# A nanobody interface with a DUF2249 protein

The target is a DUF2249 domain-containing protein from Oceanospirillaceae.

Target sequence: MPQLVHIDVSELEPPEPMATVLKSLQQLESDAALRVYHRRQPFPLFKLLDEMGYAYHCIELNYSEFAIYIWLKNEESLHDFCYQAANQELAS

Starting nanobody, numbered sequentially along the chain: QVQLVESGGGSVQAGGSLRLSCAASGYTESIVAIAWFRQAPGKGDERVAVIFTIVGVTNYADSVKGRFTISQDNAKNTVYLQMNSLKPEDTALYYCASRDFFDADLGYVNWGQGTQVTVSS

Co-folded model of the target and the binder:
């Protein structure tokens, strides 16, 4: 079963949200995904993720509440896992 | 702010090797990536290698894959470019640049002056 690691950066001030996400990715197992709870869509982070070979899926949970699922692009089973997790979260 | 200083350039025969250094100073905690660029006479800039310094991911231009290696030494705040199997077409001014947490576009905002590499046949 894939693992889903959760972090919450919603209370952090820049640049700490990005730094925290990057440090978490450094420690993440290749077959695990990261779920980030954020107060904004962090477009600069998305650019870096693509360049580093990560996929992401960002969903809006409520006004100024976002969940961002992040996984390695080449781990194809994680794509469906993350989209399923995101859809379940939106249905709640 | 971040300052970047390159060293290690010089002249070498084709097939030889050089190791370039990019030393960072100042507020280096803000750096998310350091890249090596090169500019040959009459050509545009080419990014030859990049390291995303926190995560450790590296990428290379096709023209240098298998010959060049980018690496970092965090204790020295220095990024290296090991250049092996050098060819005359590698002759260029090599310079490093960094991308920073605080730049909204995460563009290359700090640039070194460059170090010349000349490869003779």
């Amino acid at each position: 079963m894939p693992q889903l690691v959760h972090i919450d950066v919603s209370e952090l001030e820049p640049p700490e949200p990005m730094a925290t996400v990057l440090k978490s990715l450094q420690q993440l197992e290749s077959d695990a995904a990261l779920r980030v709870y954020h107060r904004r869509q962090p477009f600069p982070l998305f650019k870096l993720l693509d360049e580093m070979g990560y996929a992401y899926h960002c969903i809006e949970l409520n006004y100024s509440e976002f969940a961002i699922y992040i996984w390695l692009k080449n781990e194809e089973s994680l794509h469906d896992f993350c989209y399923q997790a995101a859809n379940q979260e939106l249905a709640s | 702010q971040v300052q970047l200083v390159e060293s290690g350039g010089g002249s070498v025969q084709a097939g030889g090797s050089l190791r370039l250094s990019c030393a960072a100073s100042g507020y280096t905690e803000s750096i998310v990536a350091i890249a090596w660029f090169r500019q040959a006479p009459g050509k545009g800039d080419e990014r030859v290698a990049v390291i995303f310094t926190i995560v450790g991911v590296t990428n290379y231009a096709d023209s240098v894959k298998g010959r060049f290696t980018i690496s970092q030494d965090n204790a020295k705040n220095t990024v290296y470019l090991q250049m092996n199997s050098l060819k005359p077409e590698d002759t260029a001014l090599y310079y490093c640049a960094s991308r920073d947490f605080f730049d909204a576009d995460l563009g290359y905002v700090n640039w070194g002056q460059g170090t010349q590499v000349t490869v003779s046949s």

All structures and binding outcomes described here are computed predictions, not measurements.

## CDR2 and the surface around target Met52

The first mutant is Val32Trp/Phe52Asn/Val57Met. In the binder's CDR1, Val32 grazes target Leu22 and Leu48. In CDR2, Phe52 lies against target Leu48, Glu51 and Met52, and Val57 shares that methionine. The mutant is far inferior by the score, so the starting design remains the current lead. No reliable complex emerges, possibly because a small, polar asparagine cannot cover the mostly hydrophobic patch beneath the ring.

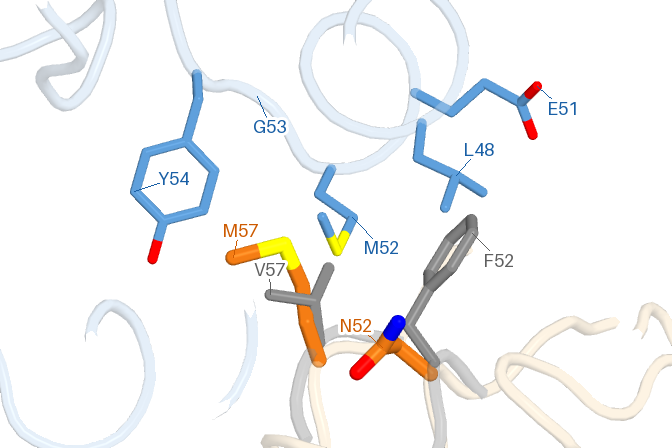
Val57Met and Phe52Asn are overlaid on the earlier pose near target Leu48, Glu51 and Met52, with old side chains gray, new ones orange and target residues blue. In every panel, a dashed line is a polar contact in that particular model; the text counts only contacts that most of the models share.

Phe52Arg/Val57Gly/Asp105Thr changes the same CDR2 pair along with Asp105 in CDR3, which has a backbone hydrogen bond with target Lys47. By the score it is far inferior, and its placement is uncertain. Arginine brings charge to a greasy surface while glycine removes a side chain, and either could undo the packing around target Met52.

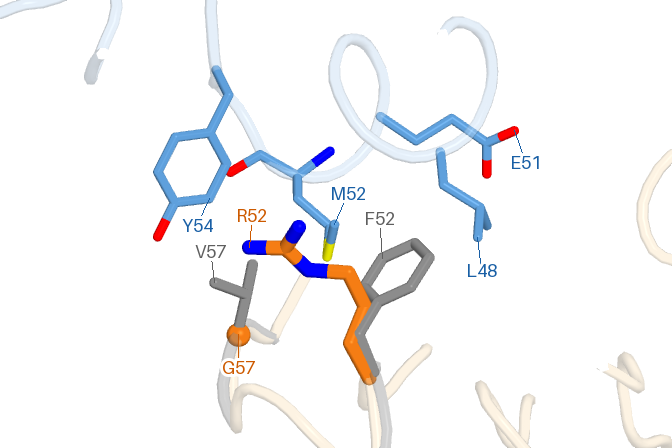
Phe52Arg and Val57Gly are laid onto the earlier pose beside target Leu48, Glu51 and Met52.

## CDR3, CDR2 and the stretch from target Pro15 to Gln26

Phe101Leu/Phe102Asp/Asp103Ser alters three consecutive CDR3 residues. Phe101 covers target Pro15, Met18, Ala19 and Leu22, Phe102 rests on that proline, and Asp103 has no lasting partner. This mutant is superior by the score and becomes the current lead. Leu101 retains target Pro15, Met18 and Ala19, while binder Val32 settles against target Leu22. Asp102 only skims the proline, and Ser103 stays free. The binder loses Ile54's backbone hydrogen bond to target Gln26 and Leu106's contact with target Met18. The smaller leucine may let the loops seat better, but no single swap can be credited.

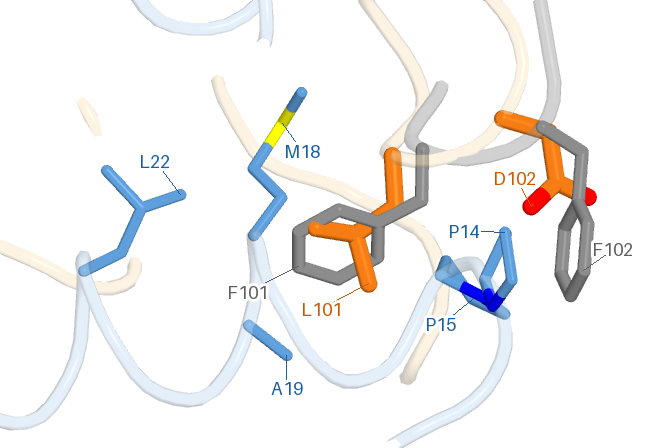
Phe101Leu and Phe102Asp appear with target Pro15, Met18, Ala19 and Leu22.

In Thr53Ile/Val55Leu/Asp102Trp, the outgoing Thr53 has no stable target contact, Val55 touches target Leu22 and Met52, and Asp102 skims target Pro15. The result is inferior by the score. Yet Leu55 reaches target Leu25, Gln26, Met52 and Tyr54, Trp102 covers target Pro14 and Pro15, and binder Ile54 regains its hydrogen bond. Binder Val32 does lose its packing on target Leu22, and Ile53 might disturb CDR2, but the contacts offer no clear explanation.

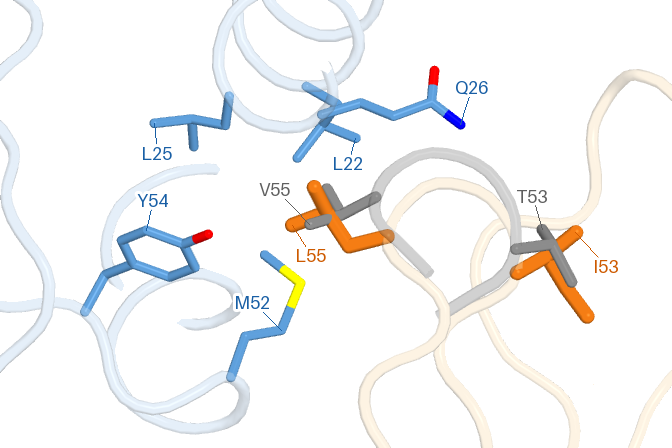
Val55Leu and Thr53Ile are shown with target Leu22, Leu25, Gln26, Met52 and Tyr54.

## Polar contacts at target Glu51 and the packing nearby

Asn59Lys/Arg99Asn/Asp102Phe replaces two partners of target Glu51: Asn59 hydrogen-bonds to its backbone, and Arg99 forms a salt bridge with it. Asp102 sits at the fringe of target Pro15. The mutant proves inferior by the score. Lys59 keeps the hydrogen bond and Phe102 leans on the proline, but Asn99 finds no partner. Giving up the bridge with little compensation nearby may be the cost.

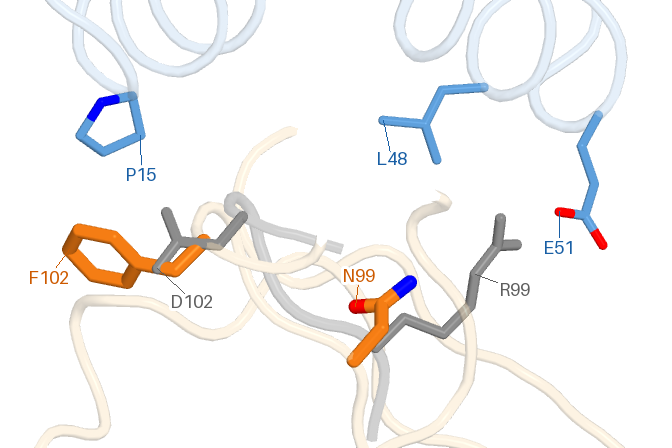
Arg99Asn and Asp102Phe are drawn with target Pro15, Leu48 and Glu51.

Next comes Asn59Trp/Leu101Asn/Ala104Pro. Asn59 bonds to the backbone of target Glu51, Leu101 covers target Pro15, Met18 and Ala19, and Ala104 makes no persistent contact. This combination is far inferior by the score and yields no dependable pose. Asparagine probably suits the leucine's nonpolar site poorly, though the bulky tryptophan or a proline constraint on CDR3 could also matter.

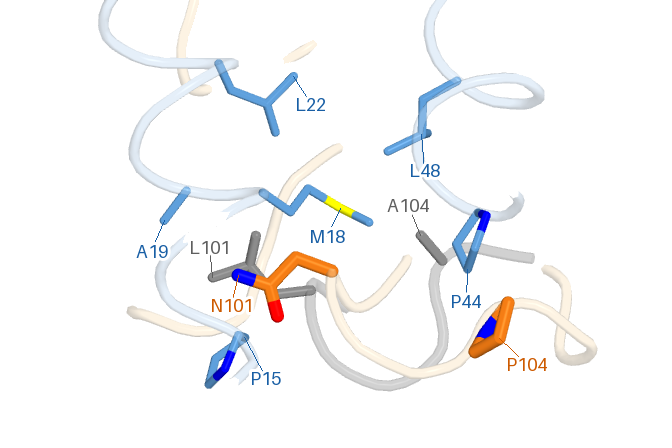
Leu101Asn and Ala104Pro are superposed on the earlier pose near target Pro15, Met18, Ala19, Pro44 and Leu48.

Ile54Thr/Arg99Ser/Asp102Asn affects the packing of Ile54 on target Leu22 and Lys23, the bridge from Arg99 to target Glu51, and Asp102's light touch on target Pro15. By the score, it is far inferior to the current lead. Thr54 meets target Leu22 and Gln26, with a backbone hydrogen bond to the latter, while Ser99 is disengaged and Asn102 remains peripheral. Binder Leu106 regains target Met18, but binder Val55 leaves target Leu22. Thinner hydrophobic cover there, together with the unreplaced bridge, is a plausible cause.

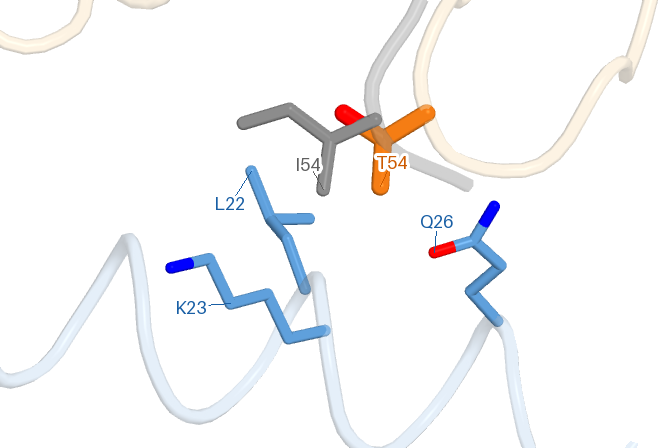
Ile54Thr is seen beside target Leu22, Lys23 and Gln26.

Phe52Ile/Arg99Tyr/Leu101Tyr exchanges the ring over target Leu48, Glu51 and Met52, the arginine paired with that glutamate, and the leucine on target Pro15, Met18 and Ala19. It is far inferior by the score, with no trustworthy placement. Isoleucine is hydrophobic but lacks a flat aromatic face, and two tyrosines may crowd CDR3.

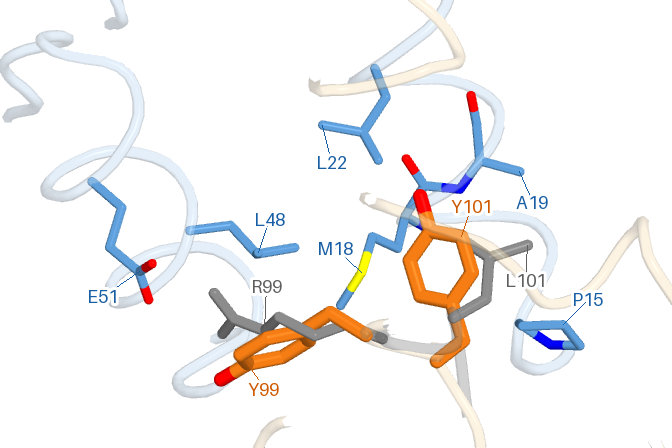
Leu101Tyr and Arg99Tyr are overlaid on the earlier pose with target Pro15, Met18, Leu22, Leu48 and Glu51.

## Hydrophobic contacts around target Leu22, Leu48 and Met52

All three residues replaced in Phe52Arg/Val55Trp/Val57Tyr touch target Met52, with Phe52 also on target Leu48 and Glu51, and Val55 on target Leu22. The mutant comes out far inferior by the score. No convincing complex is predicted, suggesting that this cluster cannot absorb a charge and two enlarged side chains at once.

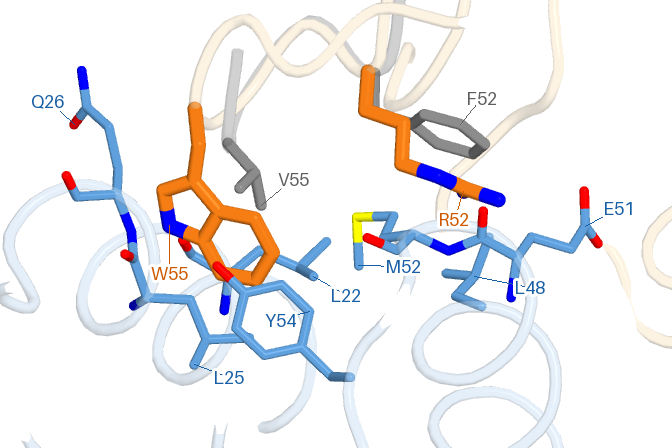
Val55Trp and Phe52Arg are placed on the earlier pose among target Leu22, Leu25, Leu48 and Met52.

Val32Phe/Val55Ile/Leu101Ala involves both valines that press on target Leu22, of which Val55 also meets target Met52, and the leucine covering target Pro15, Met18 and Ala19. It is far inferior by the score, and its contacts cannot be assigned. Alanine probably leaves the leucine's site underfilled, while phenylalanine may overfill the space at binder position 32.

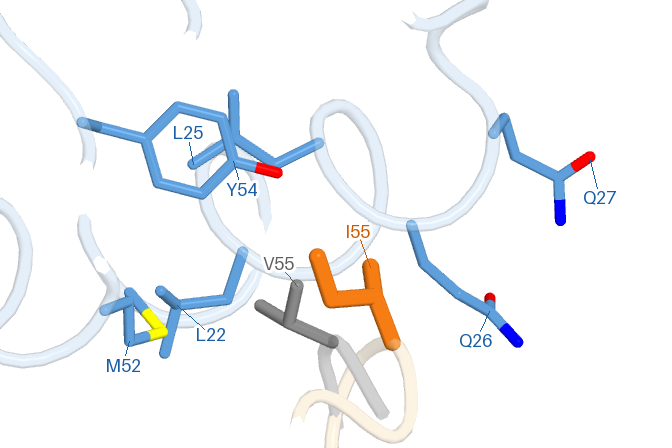
Val55Ile is laid onto the earlier pose near target Leu22, Leu25, Gln26 and Met52.

Phe52Leu/Asp102Ser/Asp105Ser replaces the ring on target Leu48, Glu51 and Met52, plus two aspartates that merely brush target Pro15 and Lys47, respectively. The outcome is far inferior by the score, without a reliable pose. Because the aspartates touch so little, suspicion falls on the lost ring, although that swap is not isolated. Hydrophobicity alone may not suffice at binder position 52.

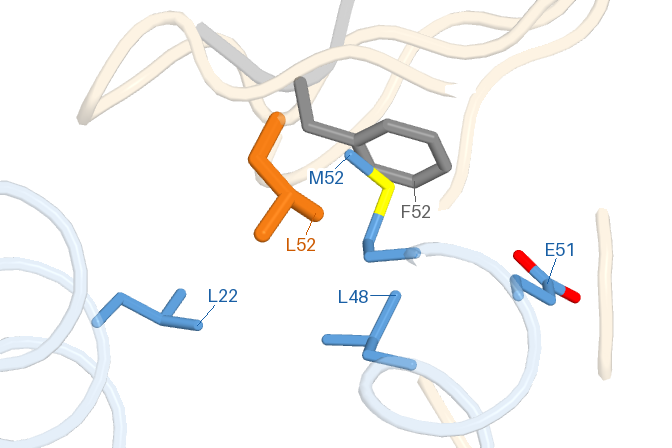
Phe52Leu appears with target Leu22, Leu48, Glu51 and Met52.

In Val32Arg/Leu101Gly/Ala104Trp, the original Val32 rests on target Leu22, Leu101 spans target Pro15, Met18 and Ala19, and Ala104 lacks a regular partner. By the score the mutant is far inferior, and its orientation is unresolved. A charge beside the target's leucine and an emptied site at binder position 101 are both likely liabilities.

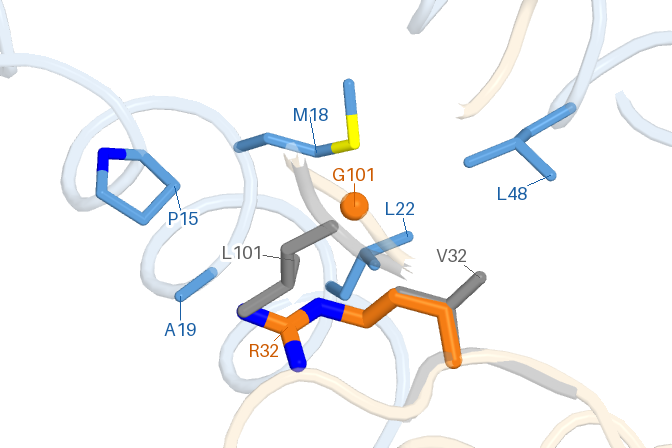
Leu101Gly and Val32Arg are superposed on the earlier pose beside target Pro15, Met18, Ala19, Leu22 and Leu48.

Phe52Val/Val55Trp/Ala104Met changes the ring on target Leu48, Glu51 and Met52, the valine on target Leu22 and Met52, and the unengaged alanine. This mutant is far inferior by the score and has no credible docked arrangement. Added bulk at binder position 55 apparently cannot make up for bulk removed at 52.

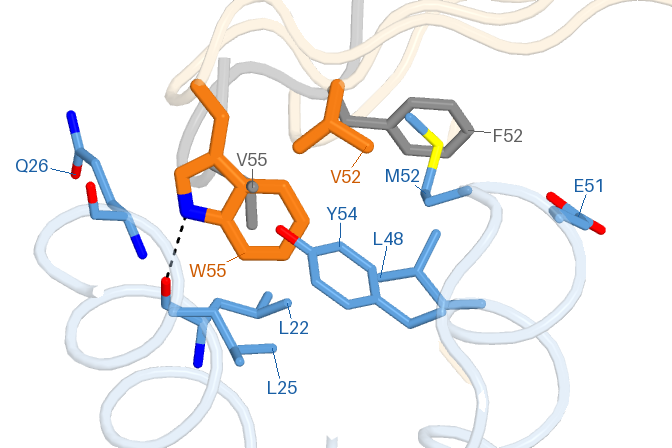
Val55Trp and Phe52Val are shown among target Leu22, Leu25, Leu48 and Met52.

Val55Trp/Val57Pro/Arg99Thr removes both CDR2 valines from target Met52, one also touching target Leu22, and the arginine from target Glu51. It is far inferior by the score, and the complex is again uncertain. Tryptophan may be too large, and proline, lacking a backbone NH, may distort CDR2 even with Phe52 intact.

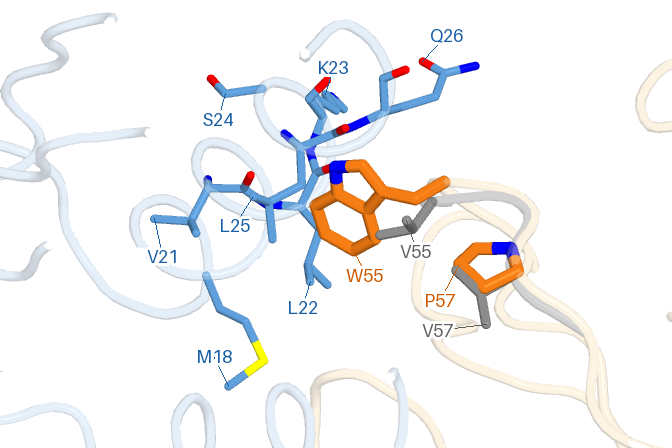
Val55Trp and Val57Pro are overlaid on the earlier pose along target Met18, Leu22, Leu25 and Gln26.

## The flanks at target Lys47 and Gln26

Ala33Asp/Arg99Glu/Asp105Gly replaces a CDR1 alanine with no lasting contact, the arginine bridging to target Glu51, and an aspartate grazing target Lys47. The mutant is superior by the score and takes over as the current lead. Asp33 and Glu99 lightly touch target Leu48, and Gly105 brushes target Pro44, Lys47 and Leu48. Binder Ile54 shifts from target Lys23 to Gln26 and recovers its backbone hydrogen bond, while binder Val55 loses target Leu22. The Arg99 bridge is therefore dispensable in this combination. Glycine may let CDR3 settle closer, although these faint contacts do not establish the cause.

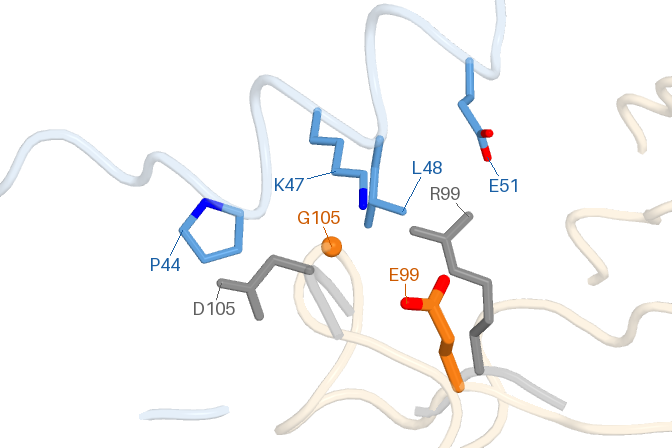
Asp105Gly and Arg99Glu are drawn with target Pro44, Lys47, Leu48 and Glu51.

Thr28Val/Val55Leu/Asp102Trp follows. Thr28 in CDR1 has no stable partner, Val55 now lies on target Leu25 and Met52, and Asp102 skims target Pro15. Superior by the score, this mutant becomes the current lead. Val28 stays free, Leu55 spans target Leu25, Gln26, Met52 and Tyr54, and Trp102 rests against the proline. The longer leucine plausibly fills its site better, and aromatic rings often pair well with proline. The same two swaps were part of an inferior mutant with Thr53Ile, so the accompanying swap, the changed background or both appear to matter.

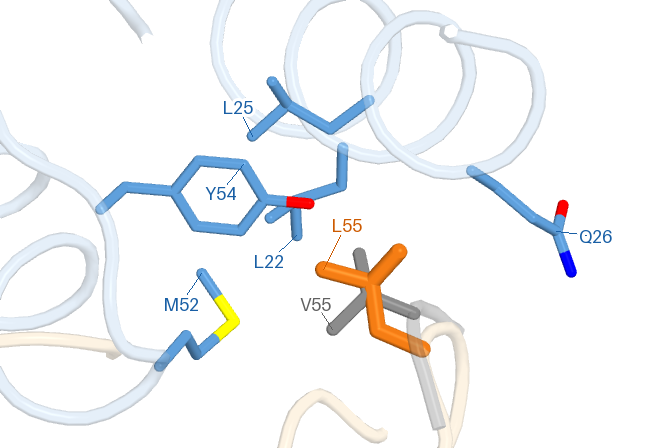
Val55Leu is seen with target Leu22, Leu25, Gln26, Met52 and Tyr54.

In Asp33Ser/Ile54Tyr/Ala104Arg, the outgoing Asp33 grazes target Leu48, against which Ala104 now sits. Ile54 contacts target Leu22 and Gln26, with a backbone hydrogen bond to the latter. The result is far inferior by the score. The binder's Tyr54 keeps those contacts and adds target Lys23, Ser33 disengages, and Arg104 lies on target Pro44. Binder Leu101 and Trp102 gain target Met18 and Pro14, respectively, but binder Val32 and Leu106 lose target Leu22 and Pro44. Binder Glu99 also nears the like-charged target Glu51. The larger side chains may tilt the nanobody away from its preferred seating.

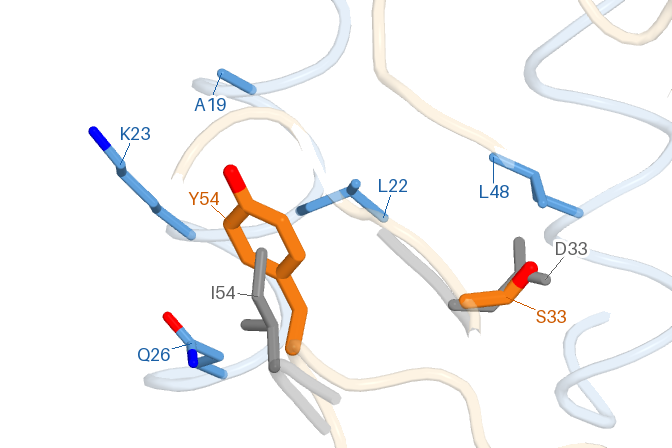
Ile54Tyr and Asp33Ser appear with target Leu22, Lys23, Gln26 and Leu48.

Ile54Tyr/Glu99Lys/Gly105Leu changes the isoleucine on target Leu22 and Gln26, the glutamate grazing target Leu48, and the glycine brushing target Pro44, Lys47 and Leu48. By the score it is far inferior. The binder's Tyr54 lies on target Leu22 and Lys23 and retains the backbone hydrogen bond, Lys99 scarcely reaches target Glu51, and Leu105 meets target Pro44. Binder Leu101 gains target Met18, but binder Val32, Ala104 and Leu106 lose their packing on target Leu22, Leu48 and Pro44, respectively. Added bulk again seems to displace existing contacts.

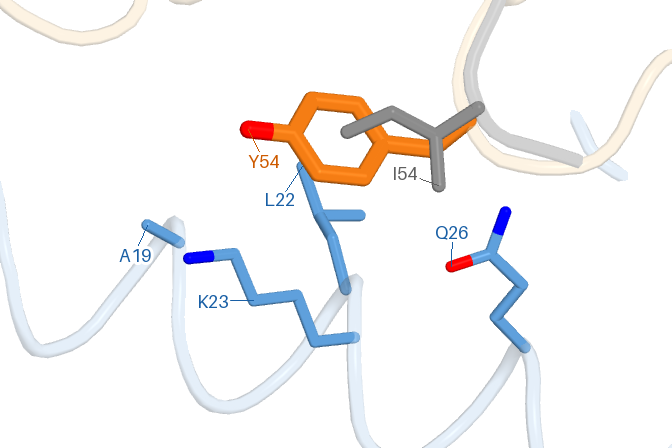
Ile54Tyr is shown beside target Ala19, Leu22, Lys23 and Gln26.

## The whole interface

The best design carries Phe101Leu/Phe102Asp/Asp103Ser, then Ala33Asp/Arg99Glu/Asp105Gly, then Thr28Val/Val55Leu/Asp102Trp. It is far superior to the start by the score, and its interface is predicted with confidence.

Final sequence: QVQLVESGGGSVQAGGSLRLSCAASGYVESIVDIAWFRQAPGKGDERVAVIFTILGVTNYADSVKGRFTISQDNAKNTVYLQMNSLKPEDTALYYCASEDLWSAGLGYVNWGQGTQVTVSS

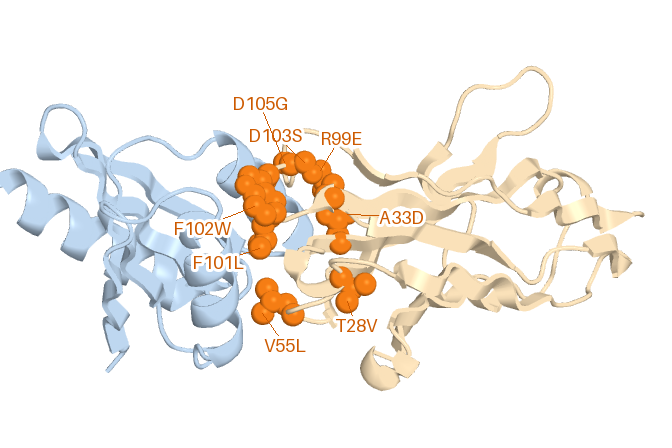
The final complex shows the target in pale blue, the binder in pale orange and the side chains that differ from the start as orange spheres.

The predictions favor a closely fitted hydrophobic surface over the target's helices. In the binder's CDR2, that means aromatic Phe52 on target Leu48, Glu51 and Met52, supported by aliphatic side chains: Ile54 on target Leu22 and Gln26, Leu55 reaching target Leu25 and Tyr54, and Val57 on target Met52. In CDR1, compact Val32 spans target Leu22 and Leu48. CDR3 supplies Leu101 on target Pro15 and Ala19, Trp102 on the same proline, small Ala104 on target Leu48, and Leu106 on target Pro44, with glycine at 105.

The favored polar contacts are Ile54's backbone hydrogen bond to target Gln26, Asn59's hydrogen bond to the backbone of target Glu51, and a salt bridge from the binder's framework Arg47 to that glutamate. A positive charge at binder position 99 is not required.

The predictions disfavor binders that replace Phe52, enlarge Val32, put tyrosine or threonine at 54 or tryptophan at 55, make 101 tiny or polar, or add bulk at 104. Since every swap comes with others, these preferences describe combinations. Across them, well-fitted nonpolar side chains appear to serve better than simply reaching more of the target.